A binding site that mixes charged side chains, polar amides and a few greasy groups poses a chemical problem: the binder must cover nonpolar surface without leaving polar atoms stranded away from water. Here the site lies on the HTH-type transcriptional regulator YwnA from Alphaproteobacteria, mostly on helices and partly on loops, and the binder is a nanobody. Every verdict on binding comes from a prediction about the interface, and the structures too are computed, not measured.

Target sequence: MAANSLLASAVQALCVIAWRGAEGANAELLARSLDTNPVVVRRILKALERNGLVRLRPGRHGGVELSRSPADISLDEVYRAVEPKGALFVLRERGNARCPVQRAMTVALPPVFRAADEAVADVLRQTSLAMLAQQAAPPG

Starting nanobody: QVQLQESGGGLVQPGGSLRLSCAASGDVSGAYYRGWYRQSPGKQRELVATIAKLGLTQHVYSVKGRFTISRENAKNAWYLQMNSLKPEDTGVYYCHAKLGRRGNSWGQGTQVTVSS

In silico complex, binder last:
Amino acid sequence: MAANSLLASAVQALCVIAWRGAEGANAELLARSLDTNPVVVRRILKALERNGLVRLRPGRHGGVELSRSPADISLDEVYRAVEPKGALFVLRERGNARCPVQRAMTVALPPVFRAADEAVADVLRQTSLAMLAQQAAPPG
Amino acid sequence: QVQLQESGGGLVQPGGSLRLSCAASGDVSGAYYRGWYRQSPGKQRELVATIAKLGLTQHVYSVKGRFTISRENAKNAWYLQMNSLKPEDTGVYYCHAKLGRRGNSWGQGTQVTVSS
């Protein structure tokens, strides 16, 4: 499906990790920030780690830190990390192959769906984690 | 490596206008986005505005309604129209192009001073 609260949750988690810096962050802290349970947070963090956005350190004194500068992390990358299936729209699996309209749609719709996917990616590439942090910072 | 050069800075009174231009040495129409940053004395460089590959613009809250980013892809150029200038807009303005996932190009900066 399309992007949802999972992207927003992942972005907020990354911003908290960035804000904490050397003080560090862990799943419990992030769960409090997101007002959710640590199981949800661990799922998000594993997806982010698989995609090179965070490093996880196990154990009692473990935690999570960013793998790259916030300026180098786009929202498109975060989206792809937590929604790896990618496509916003898919063709119906069921249809009458003898119907000429149904056959025409299997040719006509995919380019439109690809263009929509690219437009979303274009918007998300425009925003980095650092840009969001700048907008959240108190006025100077 | 694409080279960027700003122009159009200067001294202006509060309430005045300036138009900054950025010229690129090559085709930037495929860049992820192009933009303008500024750096005030004693502060870190901050985002001002961006324009995406497909043309969507974003402006930071402090300049929304006063500044407008635009582009001319045929000229490899983009612009920042700055209206209703305030003293807090004073700083060095840099144009920027995000050429891809890791590619960045920056201009050398142009001074904008808003003072009585």

Numbering is sequential along each chain, not by antibody convention. Edits are always to the nanobody, and each step is compared with the parent sequence, the best design so far.

The first step is L to I at position 54, in CDR2. The leucine packs against the target's A119 and D122, and its backbone hydrogen-bonds to D122. The variant outperforms in silico and becomes the parent sequence. The pose shifts: I54 rests on the target's V123 and Q126, with a backbone hydrogen bond to Q126. The binder's K53 gains a salt bridge to target D122, and its T50 trades a hydrogen bond to Q126 for packing on M131. Branching nearer the backbone may favor this new seating.

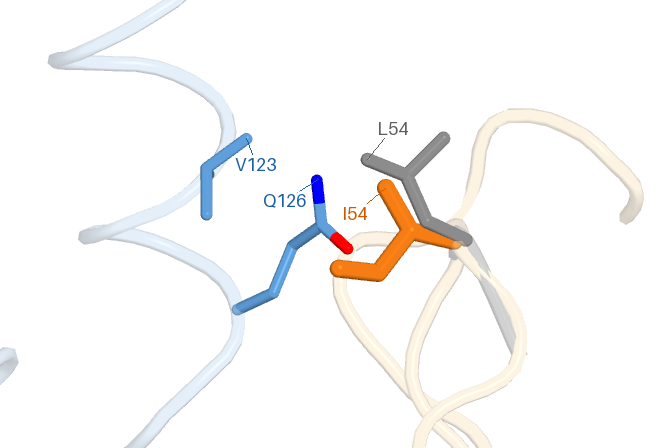
L to I at position 54 near target V123 and Q126, with the old side chain gray, the new one orange and target residues blue. Only one of the repeated predictions is pictured each time, with dashes for its possible hydrogen bonds; the discussion ignores those that don't recur across predictions.

Next come Y to Q at position 32, Y to L at position 33 and I to G at position 54. The CDR1 tyrosines touch the target, Y32 at R125 and Y33 at Q126 and M131, while I54 covers V123 and Q126. This design is expected to be a far weaker binder. No reliable pose emerges, perhaps because three packing side chains shrink at once.

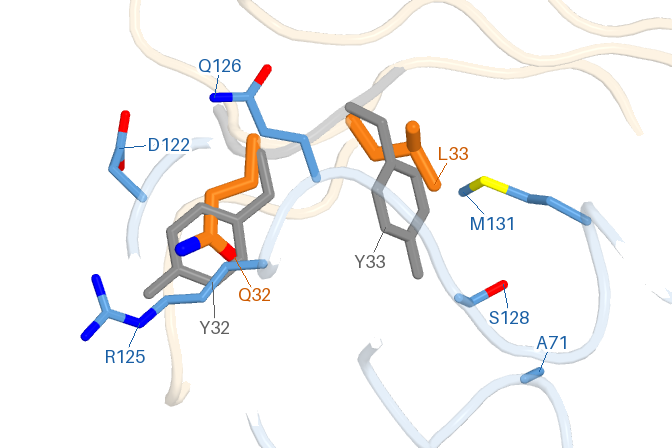
Y to Q at position 32 and Y to L at position 33, with target R125, Q126 and M131.

Another step combines Y to S at position 33, I to N at position 54 and R to N at position 101. The first two old residues share target Q126, while R101, in CDR3, only grazes target E77. The result underperforms badly in silico. Its placement is uncertain, and small polar groups plausibly cannot replace the lost nonpolar surface.

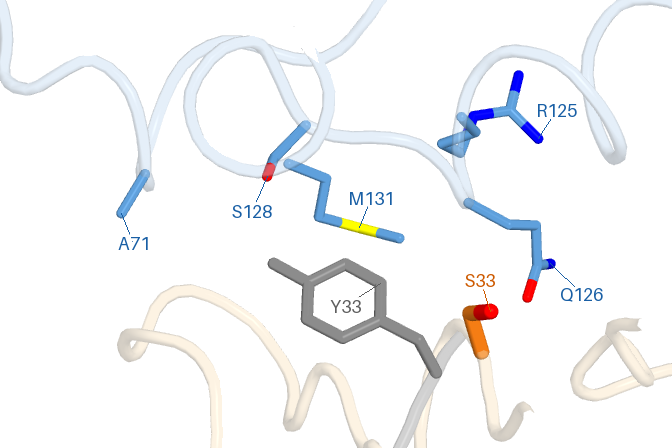
Y to S at position 33, with target Q126 and M131.

Y to R at position 32, Y to F at position 33 and T to L at position 50 replace residues that touch target R125, Q126 and M131. A much weaker binder is expected, with no dependable pose. An arginine near R125 could be repelled, leucine could crowd M131, or the missing hydroxyl at 33 could matter.

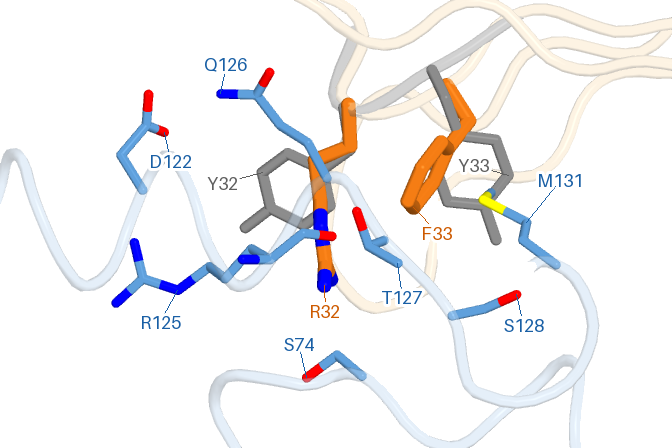
Y to R at position 32 and Y to F at position 33, with target R125, Q126 and M131.

K to I at position 53 is made alone. The lysine forms the salt bridge with target D122, and meets Q126 through packing and a backbone hydrogen bond. In silico, the variant underperforms by a wide margin. The model cannot place it with confidence, which suggests that this position needs a positive charge beside D122.

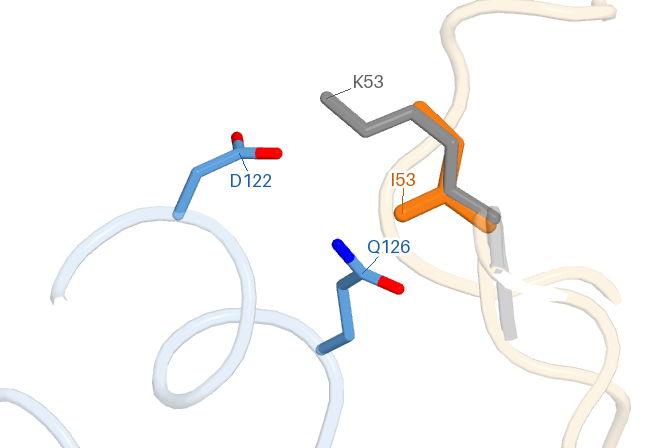
K to I at position 53, with target D122 and Q126.

K to R at position 53 replaces that same partner of D122 and Q126. This variant is expected to be a weaker binder. The salt bridge survives, but the pose shifts and R53 sits near the target's positively charged R125. Both R53 and I54 lack the parent's backbone hydrogen bonds to Q126, and T50 leaves M131. Despite some new contacts, charge alone seems insufficient without the right geometry.

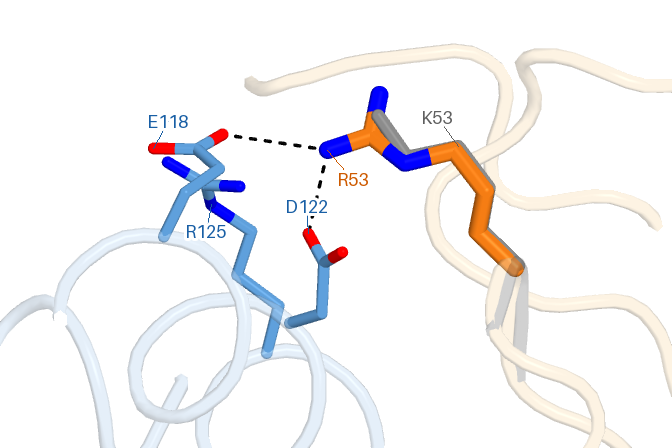
K to R at position 53, with target E118, D122 and R125.

The following step makes Y to L at position 32, Q to L at position 58 and R to Y at position 102. Y32 leans on target R125, Q58 hydrogen-bonds to target Q135, and R102 has no lasting contact. The combination outperforms in silico, and all three edits carry forward. L32 packs on Q126 and L58 on M131, the binder's H59 gains a backbone hydrogen bond to Q135, and Y102 still makes no stable contact. Covering the methionine with a nonpolar group is a plausible benefit, though no edit is isolated.

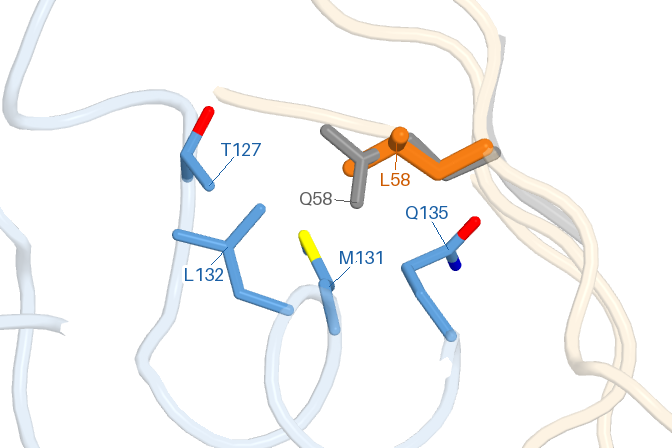
Q to L at position 58, with target T127, M131, L132 and Q135.

K to R at position 53 now returns alongside L to F at position 58. The lysine still pairs with target D122, and the leucine touches only M131. The pair is expected to make a stronger binder and joins the parent sequence. F58 spreads across the target's T127, M131, L132 and Q135, while R53 keeps all the lysine's contacts. Since arginine alone fared worse earlier, the broad ring is the likelier source of the gain, although the background has also changed.

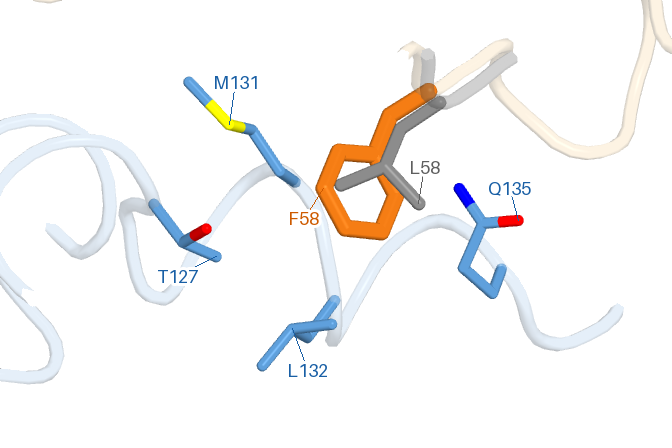
L to F at position 58, with target T127, M131, L132 and Q135.

Y to E at position 33 and I to T at position 54 alter two residues that pack on target Q126, the tyrosine also reaching M131. The design underperforms severely in silico. No trustworthy pose is found; a carboxylate is probably a poor substitute for a ring against methionine, and threonine offers less nonpolar surface than isoleucine.

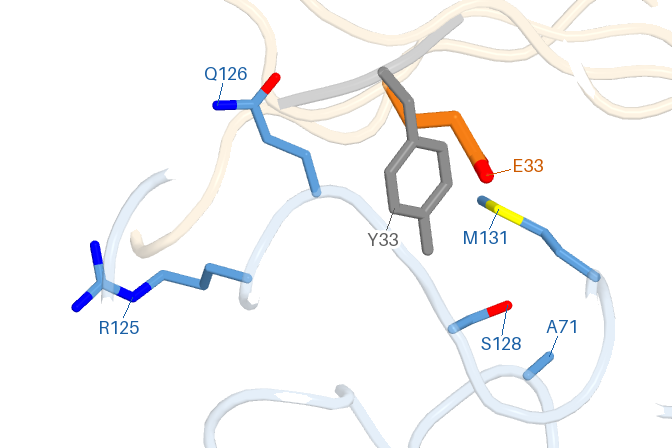
Y to E at position 33, with target Q126 and M131.

R to S at position 101 edits a residue that, in the current parent, forms a salt bridge with target E77. Predicted binding is essentially unchanged, and the parent stays. The serine merely brushes target R125. The salt bridge apparently adds little, perhaps because water competes for both charges.

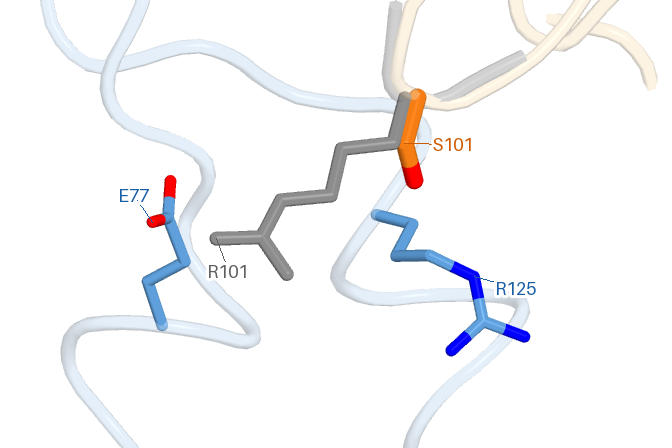
R to S at position 101, with target E77 and R125.

Then come L to Y at position 32 and Y to S at position 33. L32 lies against target R125 and Q126, and Y33 against Q126 and M131. The variant is expected to be a much weaker binder. In a shifted pose, Y32 adds a hydrogen bond to D122, but S33 holds no steady contact, and the binder's L47 and T50 both leave M131. Earlier parents tolerated Y32, so suspicion falls on losing the ring at 33.

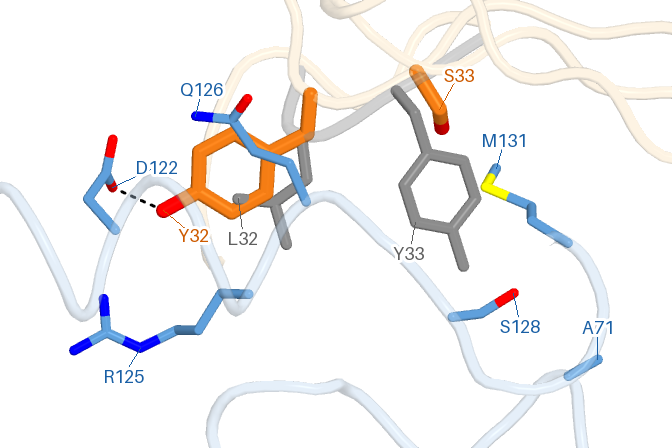
L to Y at position 32 and Y to S at position 33, with target D122, R125, Q126 and M131.

T to S at position 50 and F to M at position 58 change two residues around target M131, with F58 also covering T127, L132 and Q135. This pair underperforms in silico. Both new residues still touch M131, but M58 misses Q135, and the binder's R101 comes near the target's like-charged R80. A flexible chain may fill this patch less well than a flat ring, though the serine could share the blame.

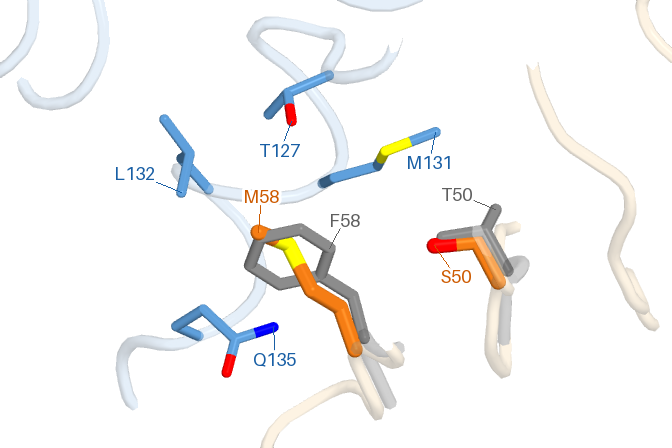
T to S at position 50 and F to M at position 58, with target T127, M131, L132 and Q135.

I to Y at position 54 replaces a residue that packs on target Q126 and bonds to it through the backbone. The variant performs on a par with the parent in silico and is not carried forward. Y54 keeps both interactions and adds V123, so there seems to be room for a ring but little reward.

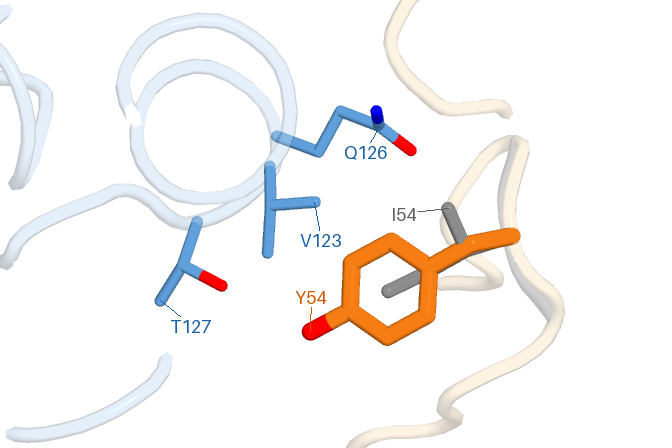
I to Y at position 54, with target V123, Q126 and T127.

Y to E at position 33 is paired with R to H at position 53. The tyrosine covers target Q126 and M131, and the arginine bridges to D122. A far weaker binder is expected, and the pose is unresolved. Histidine is shorter and mostly neutral, so the salt bridge probably disappears along with the tyrosine's packing.

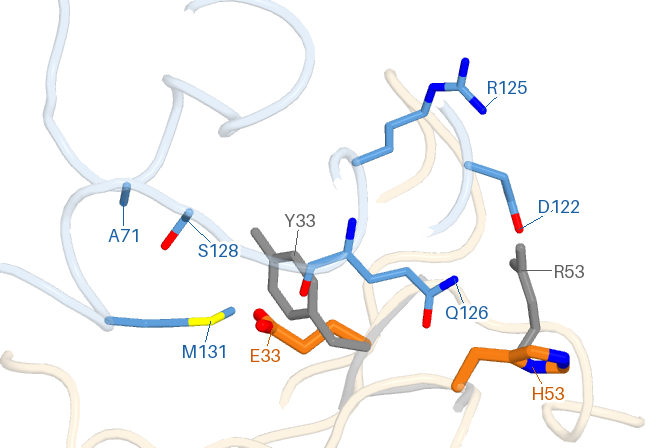
Y to E at position 33 and R to H at position 53, with target D122, Q126 and M131.

L to H at position 32 and Y to F at position 33 change the residues lying over target R125, Q126 and M131. The design underperforms greatly in silico, without a credible pose. Both variants carrying F33 fare poorly, hinting that the hydroxyl matters, but the parent's contacts do not explain why, and histidine could be responsible here.

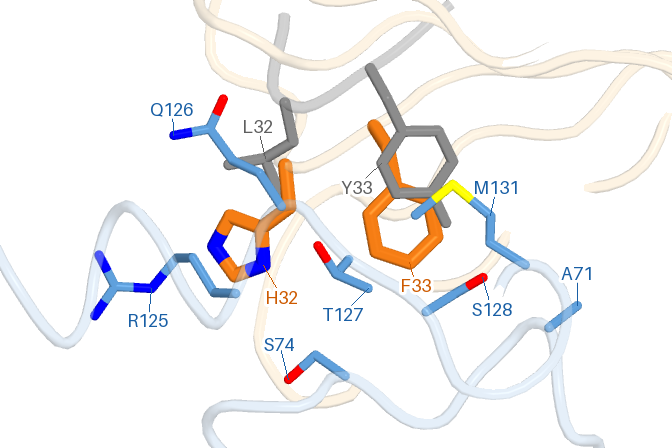
L to H at position 32 and Y to F at position 33, with target R125, Q126 and M131.

The best design overall is the one formed at the eighth step, carrying L32, R53, I54, F58 and Y102. It is expected to be a far stronger binder than the start, and its interface is modelled with confidence.

Final nanobody: QVQLQESGGGLVQPGGSLRLSCAASGDVSGALYRGWYRQSPGKQRELVATIARIGLTFHVYSVKGRFTISRENAKNAWYLQMNSLKPEDTGVYYCHAKLGRYGNSWGQGTQVTVSS

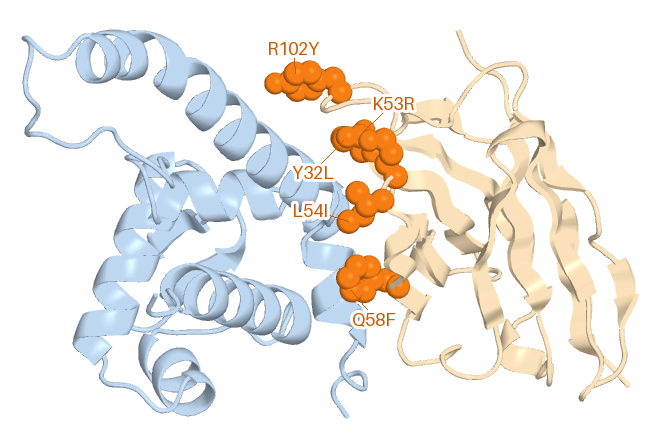
The whole final complex, with the target pale blue, the binder pale orange and side chains that differ from the start as orange spheres.

The predictions favor a binder that surrounds the target's Q126 and M131. On the nanobody, that means tyrosine at 33 spanning both, leucine at 32 and isoleucine or tyrosine at 54 against Q126, and L47, T50 and a phenylalanine at 58 around M131. Position 53 wants a long, positive side chain that reaches target D122 while staying clear of R125. The binder's H59, V60 and Y61 extend the modelled interface along target Q134 to P138, though none is varied, and the salt bridge from position 101 looks dispensable. The predictions argue against removing the charge at 53 or trading the ring at 58 for a smaller group, and against replacing Y33: every such variant fares far worse, although each also carries other edits.